Q: An aspartate on a helix of the target, segregation and condensation protein B, sits among side chains from a nanobody. How does the starting design meet it?

The target: MSRQSAPEVRESVAPEDDSTAASARSARSAAEVPDVDVDDLPGGLAAALEAILMVAEAPVALPRLAAAVQRPAPVVADVLAALAAEYRGDEGARPRGFELREGAEGWRFYSRPALADVVGRFVLEGQSSRLSQAALETLAVIAYRQPVTRGQVSAVRGVNVDGVVRTLLARGLVAETGQDPTSGASLFGTTGEFLDRMGWTSLDELPALAPHLPGVEAVGELDGLAVD

The starting nanobody: QVQLQESGGGLVQPGGSLRLSCAASGFPFSLRTMSWVRQAPGEGREWVSSITGVVGLTYYDDSVKGRFTIARDNVKNTLYLLMDSLKSDDTAVYYCTTAVIDPRSGSVVYVWGQGTQVTVSS

Predicted starting complex, target first:
């Protein structure tokens, strides 16, 4: 790896080496593999990273981002962390409705958790076929009680849930997570896609579904009476 | 605002060791990628090492791999550079730094500390 790969800092670092001239010559000499210098694009390296992450459907590892923008990984890491700080509202920046986070599998945009109620209302109402109130209530029970069987969900809801569970499975909002060792019945839980759409990184952020549960105290009483 | 203060520099003989520290304040340290950069007299700044905030991925310039170790303590908001097998070529002022996006211009701007002098005498 090049020893001279200092972070790209135009205001605090010695003048750039011959990168502009070298980039122009490289682009012209590599006709089969286009070589685009991201600093020549609108918004530069930061904008290029934003564009990649905007279309990514899963976290993107730092080396893969670095390869895509043709910059050293440490430089890309600097810019990603600075972008994340900006979106958070550091240094007087306007806080965004989204966050950029470093996870074990890489970097990804998330909806800002503080806005989860707004996003949740949109996601649950804005799907191409609206979920019925029954499906929303069933989804909330699964999210709160998971892992849970159909029978356990039905007991909480007081109705048969087979049809709505089938709908939630087909929409990818819930999935089978195993089998109850006592009864053999399938266990269900929410999917990672569901958490991602709510801007949550874990189930501990569930309060956004509370309006769709029969009251939290009532659910607690049913838990005490219901057979799990 | 972002404030960085380096310490731990000094005079050492070739083959010696030093531990540099960088005290950080004014920002969520545990979330920021942090870097060490050095500047020898009469030369430009040279990137040395970086560590990411959450995952803690580390990167080193080839000239220091195997000899230097970057580390962070997110409880104390402190960045470290553990330097072993020091050579005269390592003589420089060492800075810790982190990148910020200037919200007015959109440009990447680096915040620097005052630096700490490392001198490796032959």

A: That is the target's Asp78. It accepts hydrogen bonds from the binder's Ser35 and Tyr110, while Thr33 and Ala99 lie against it. Numbering runs sequentially along each chain and follows no antibody scheme. All structures and binding outcomes here come from computation rather than experiment.

Q: What does T33R do in CDR1?

A: It is predicted to weaken binding. The binder's Thr33 rests against the target's Ala77 and Asp78 and hydrogen-bonds to the Ala77 backbone. Arginine trades that bond for a salt bridge with Asp78, but the nanobody shifts, and its Thr52 and Val54 lose their bonds to the target's Glu102. Those losses may outweigh the gains, and the starting design stays the incumbent.

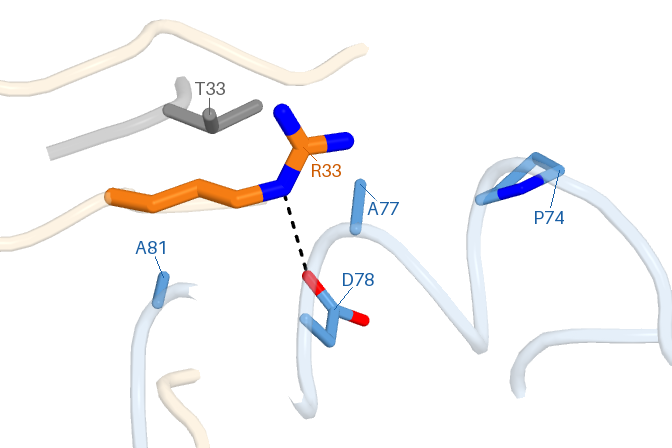
T33R, with the old side chain gray, the new one orange, and target residues Pro74, Ala77, Asp78 and Ala81 blue. Only one of the repeated predictions is pictured each time, with dashes for its possible hydrogen bonds; some don't hold up in repeat predictions, and the text doesn't count them.

Q: And V100I, in CDR3?

A: This variant is expected to be a much weaker binder. Val100 only grazes the target's Ala82, yet with isoleucine no reliable pose emerges. The contacts don't explain why one extra carbon costs so much.

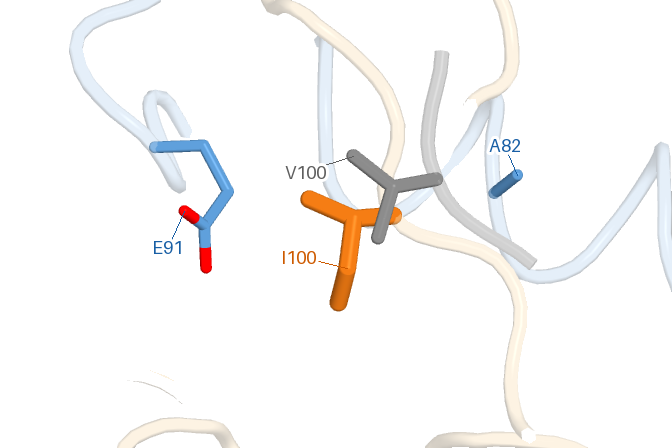
V100I overlaid on the incumbent's pose, near target Ala82 and Glu91.

Q: What about Y110Q?

A: The mutation is predicted to impair binding severely. In CDR3, Tyr110 lies against the target's Val9 and Asp78 and hydrogen-bonds to the aspartate. Glutamine can donate a hydrogen bond but lacks the broad ring, which may be why the complex becomes uncertain.

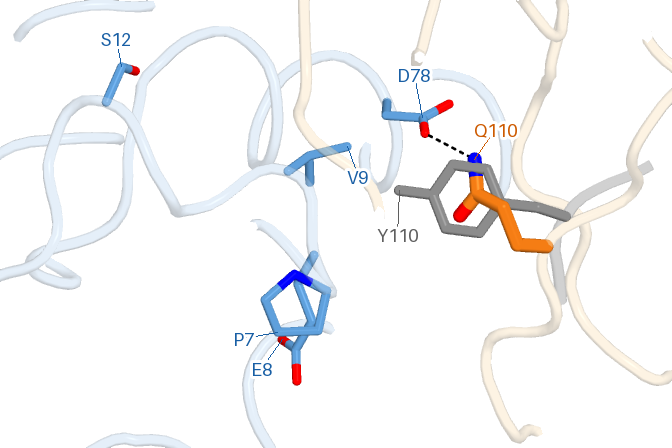
Y110Q with target Pro7, Glu8, Val9, Ser12 and Asp78.

Q: How does R32N fare?

A: Much weaker binding is expected. Arg32, in CDR1, leans on the target's helical Ala85. Asparagine may be too short to do the same, though there is no trustworthy pose to confirm it.

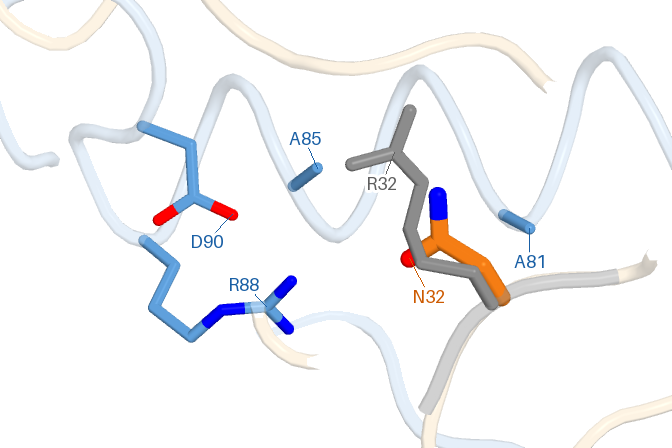
R32N overlaid on the incumbent's pose, beside target Ala81, Ala85, Arg88 and Asp90.

Q: And V54N, in CDR2?

A: It is predicted to impair binding. Val54 bonds to the target's strand residue Glu102 through its own backbone and also presses against it. Asparagine keeps that bond and adds one to the Glu102 backbone, but the packing goes and the pose moves. A snug nonpolar contact seems to be worth more here than added hydrogen bonding.

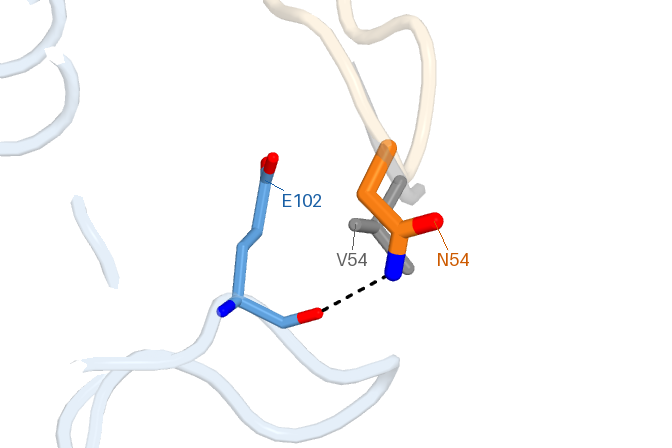
V54N next to target Glu102.

Q: What happens with T52Q?

A: Binding is predicted to weaken sharply. The hydroxyl of Thr52 hydrogen-bonds to the target's Glu102, and with glutamine the nanobody cannot be placed with confidence. The longer side chain probably puts its polar group at an unsuitable distance.

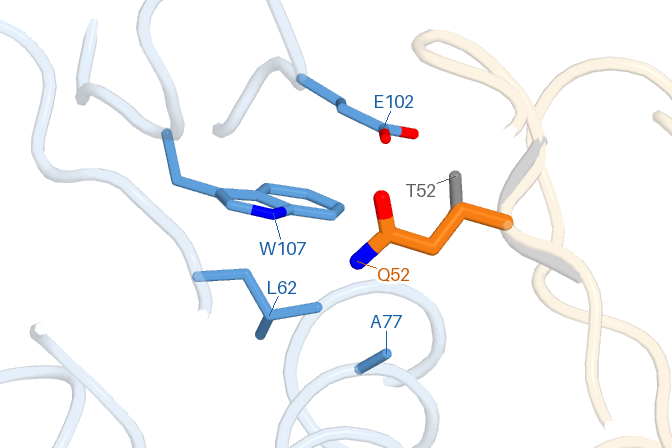
T52Q overlaid on the incumbent's pose, among target Leu62, Ala77, Glu102 and Trp107.

Q: What does Y59R do?

A: It gives what is expected to be a far weaker binder. Tyr59, in CDR2, covers a nonpolar patch formed by the target's Leu62, Ala73 and Pro74. Arginine yields no dependable pose, plausibly because a flexible, charged side chain suits that patch less than a flat ring does.

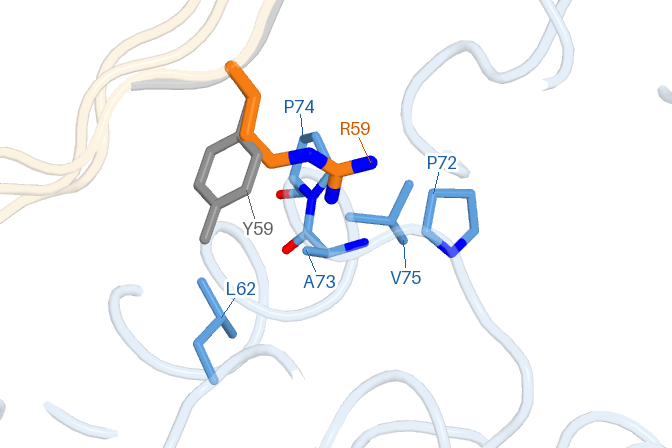
Y59R overlaid on the incumbent's pose, by target Leu62, Ala73 and Pro74.

Q: And Y110L?

A: This is predicted to weaken binding greatly, leaving the pose unresolved. Leucine is hydrophobic but has no hydroxyl for the target's Asp78. Taken with the glutamine variant, it suggests that the position needs both tyrosine's packing surface and its polar tip.

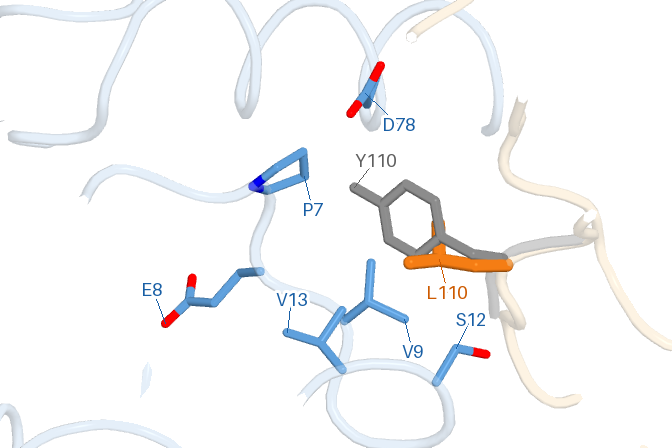
Y110L overlaid on the incumbent's pose, near target Val9, Val13 and Asp78.

Q: How about R32K?

A: Lysine is predicted to impair binding heavily. It keeps the positive charge, yet no convincing complex results, so charge alone appears insufficient. Arginine's reach or its flat guanidinium group may matter near the target's Ala85.

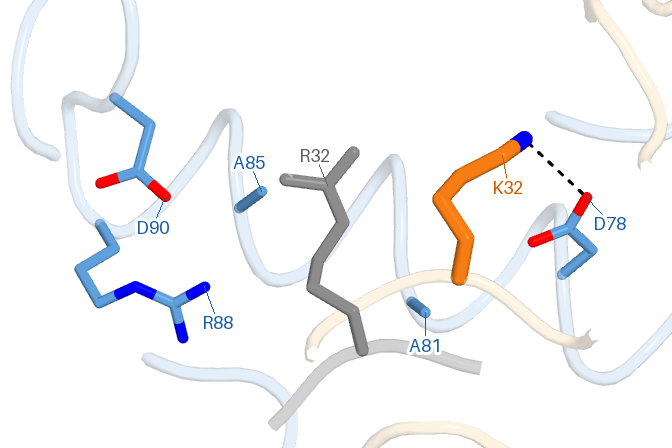
R32K with target Asp78, Ala81, Ala85, Arg88 and Asp90.

Q: What comes of S35Y?

A: A much weaker binder is expected. The small Ser35 of CDR1 hydrogen-bonds to the target's Asp78. Tyrosine also carries a hydroxyl, but its ring probably cannot fit the same space, and the variant has no well-defined placement.

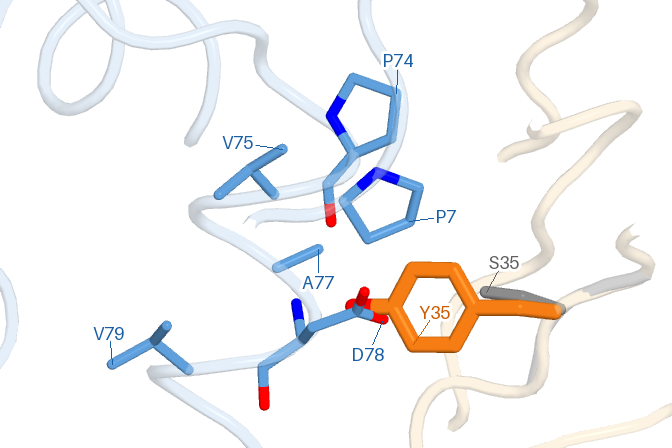
S35Y overlaid on the incumbent's pose, beside target Pro74, Ala77 and Asp78.

Q: And T52Y?

A: It is predicted to weaken binding drastically, with no credible pose. Both larger replacements for Thr52 fare poorly despite being able to donate a hydrogen bond, which suggests that the link to the target's Glu102 needs a short side chain. The starting design is still the incumbent.

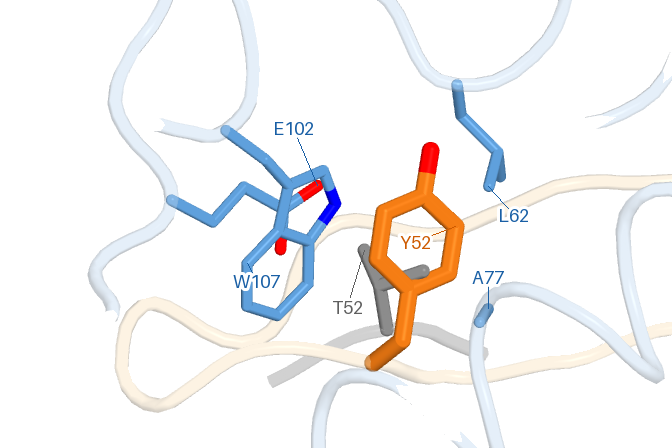
T52Y among target Leu62, Ala77, Glu102 and Trp107.

Q: What does P103R do?

A: It is predicted to strengthen binding greatly. Pro103, in CDR3, touches Ala93 in a target loop. Arginine keeps that contact, lies against Gly92 and hydrogen-bonds to its backbone. The pose adjusts, and the binder's Val55 gains a backbone bond to the target's Glu102, although Arg32 comes near the target's like-charged Arg88. A long, positive hydrogen-bond donor plausibly suits this acidic loop, and removing proline may also free CDR3. This variant becomes the incumbent.

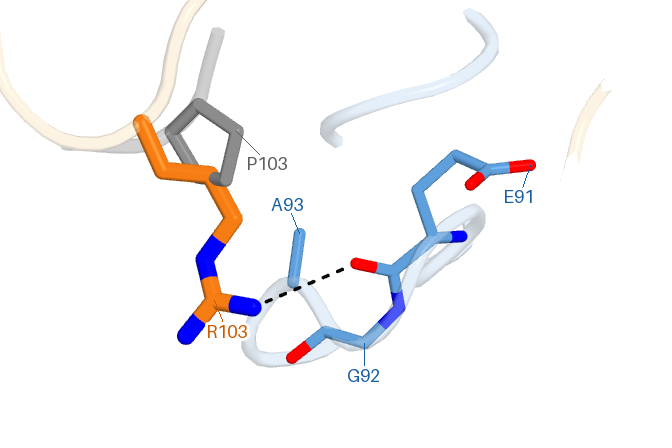
P103R beside target Glu91, Gly92 and Ala93.

Q: With that carried forward, what about V100R?

A: The mutation is predicted to improve binding, and it joins P103R in the incumbent. Like valine, arginine only brushes the target's Ala82, and it also skims Glu91. The nanobody shifts, and its Arg32 no longer sits close to the target's Arg88. The gain may come from that relief or from general attraction to the acidic loop. Isoleucine was placed here without P103R, so the two substitutions are not directly comparable.

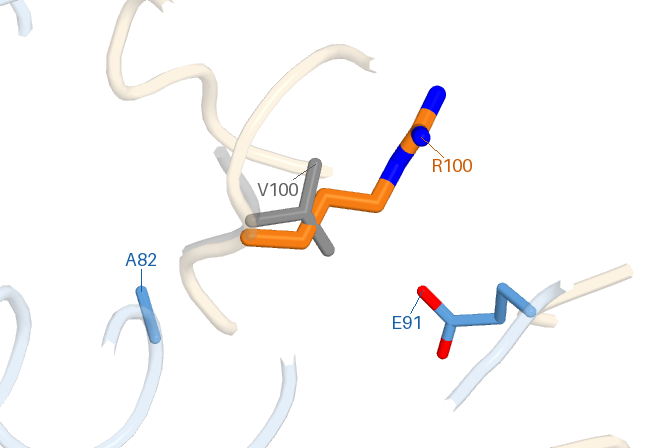
V100R near target Ala82 and Glu91.

Q: How does V55H compare with that incumbent?

A: It is expected to be a weaker binder, so valine stays. Val55, in CDR2, nestles against the target's Glu102 and Gly103, with its backbone bonded to Glu102. Histidine bonds to the Gly103 backbone instead, and the pose changes. The binder's Thr52 and Val54 lose their bonds to Glu102, and Tyr59 leaves the target's Leu62. The larger ring seems to displace much of CDR2.

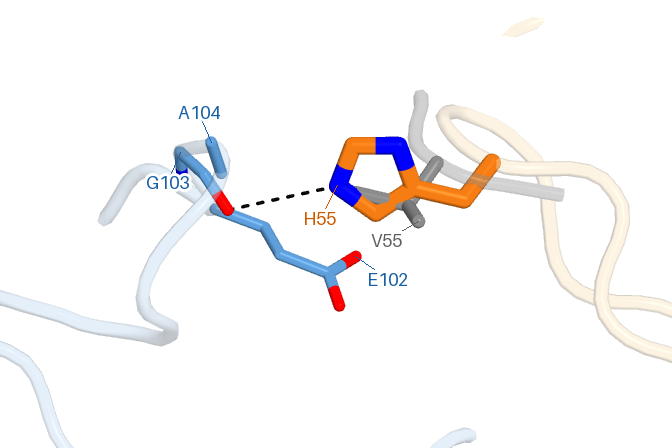
V55H with target Glu102, Gly103 and Ala104.

Q: And S107L?

A: Predicted binding is essentially unchanged, and the incumbent stands. The pose moves, but neither serine nor leucine at this CDR3 position keeps a consistent contact with the target, so the added hydrophobic surface apparently goes unused.

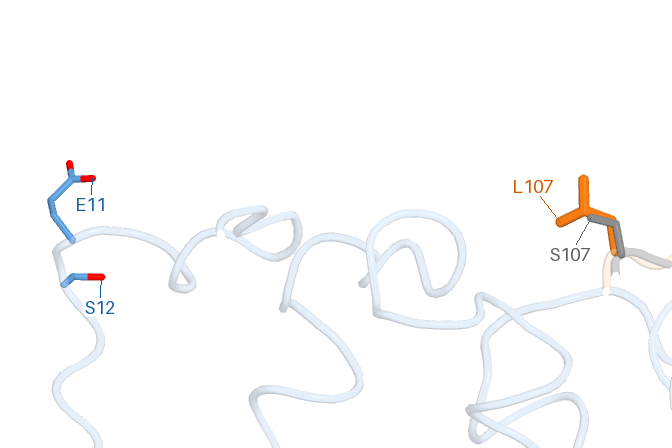
S107L with target Glu11 and Ser12.

Q: Which design comes out best overall?

A: P103R+V100R, which has a confidently modelled interface and is expected to be a much stronger binder than the start.

Its sequence: QVQLQESGGGLVQPGGSLRLSCAASGFPFSLRTMSWVRQAPGEGREWVSSITGVVGLTYYDDSVKGRFTIARDNVKNTLYLLMDSLKSDDTAVYYCTTARIDRRSGSVVYVWGQGTQVTVSS

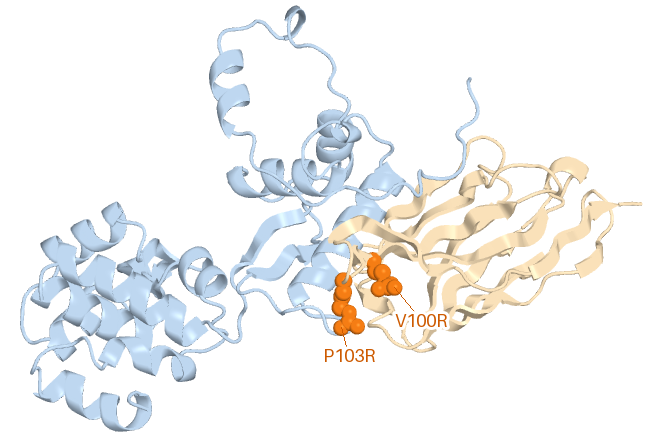
The whole final complex, with the target pale blue, the binder pale orange, and the side chains changed by P103R+V100R as orange spheres.

Q: So what does this target want from a binder?

A: Around the target's Asp78, the predictions favor the small hydroxyl side chains of the binder's Thr33 and Ser35, together with the ring and hydroxyl of Tyr110. At the target's Glu102, they favor a compact CDR2, with Thr52 bonding through its side chain and Val54 and Val55 through their backbones. The nonpolar patch around the target's Pro74 suits the aromatic Tyr59. The binder's Ile101 and Val108 add packing along the helix, though no variant probes them.

Toward the target's acidic loop, the predictions favor arginine at binder positions 32, 100 and 103. In the final model, Arg32 forms a salt bridge with the target's Glu91 and Arg103 bonds to that residue's backbone, while Arg100 makes only light contact. They disfavor enlarging the small residues around Asp78 and Glu102, giving up Tyr59 or Tyr110, and assuming that a conservative mutation such as R32K or V100I is harmless.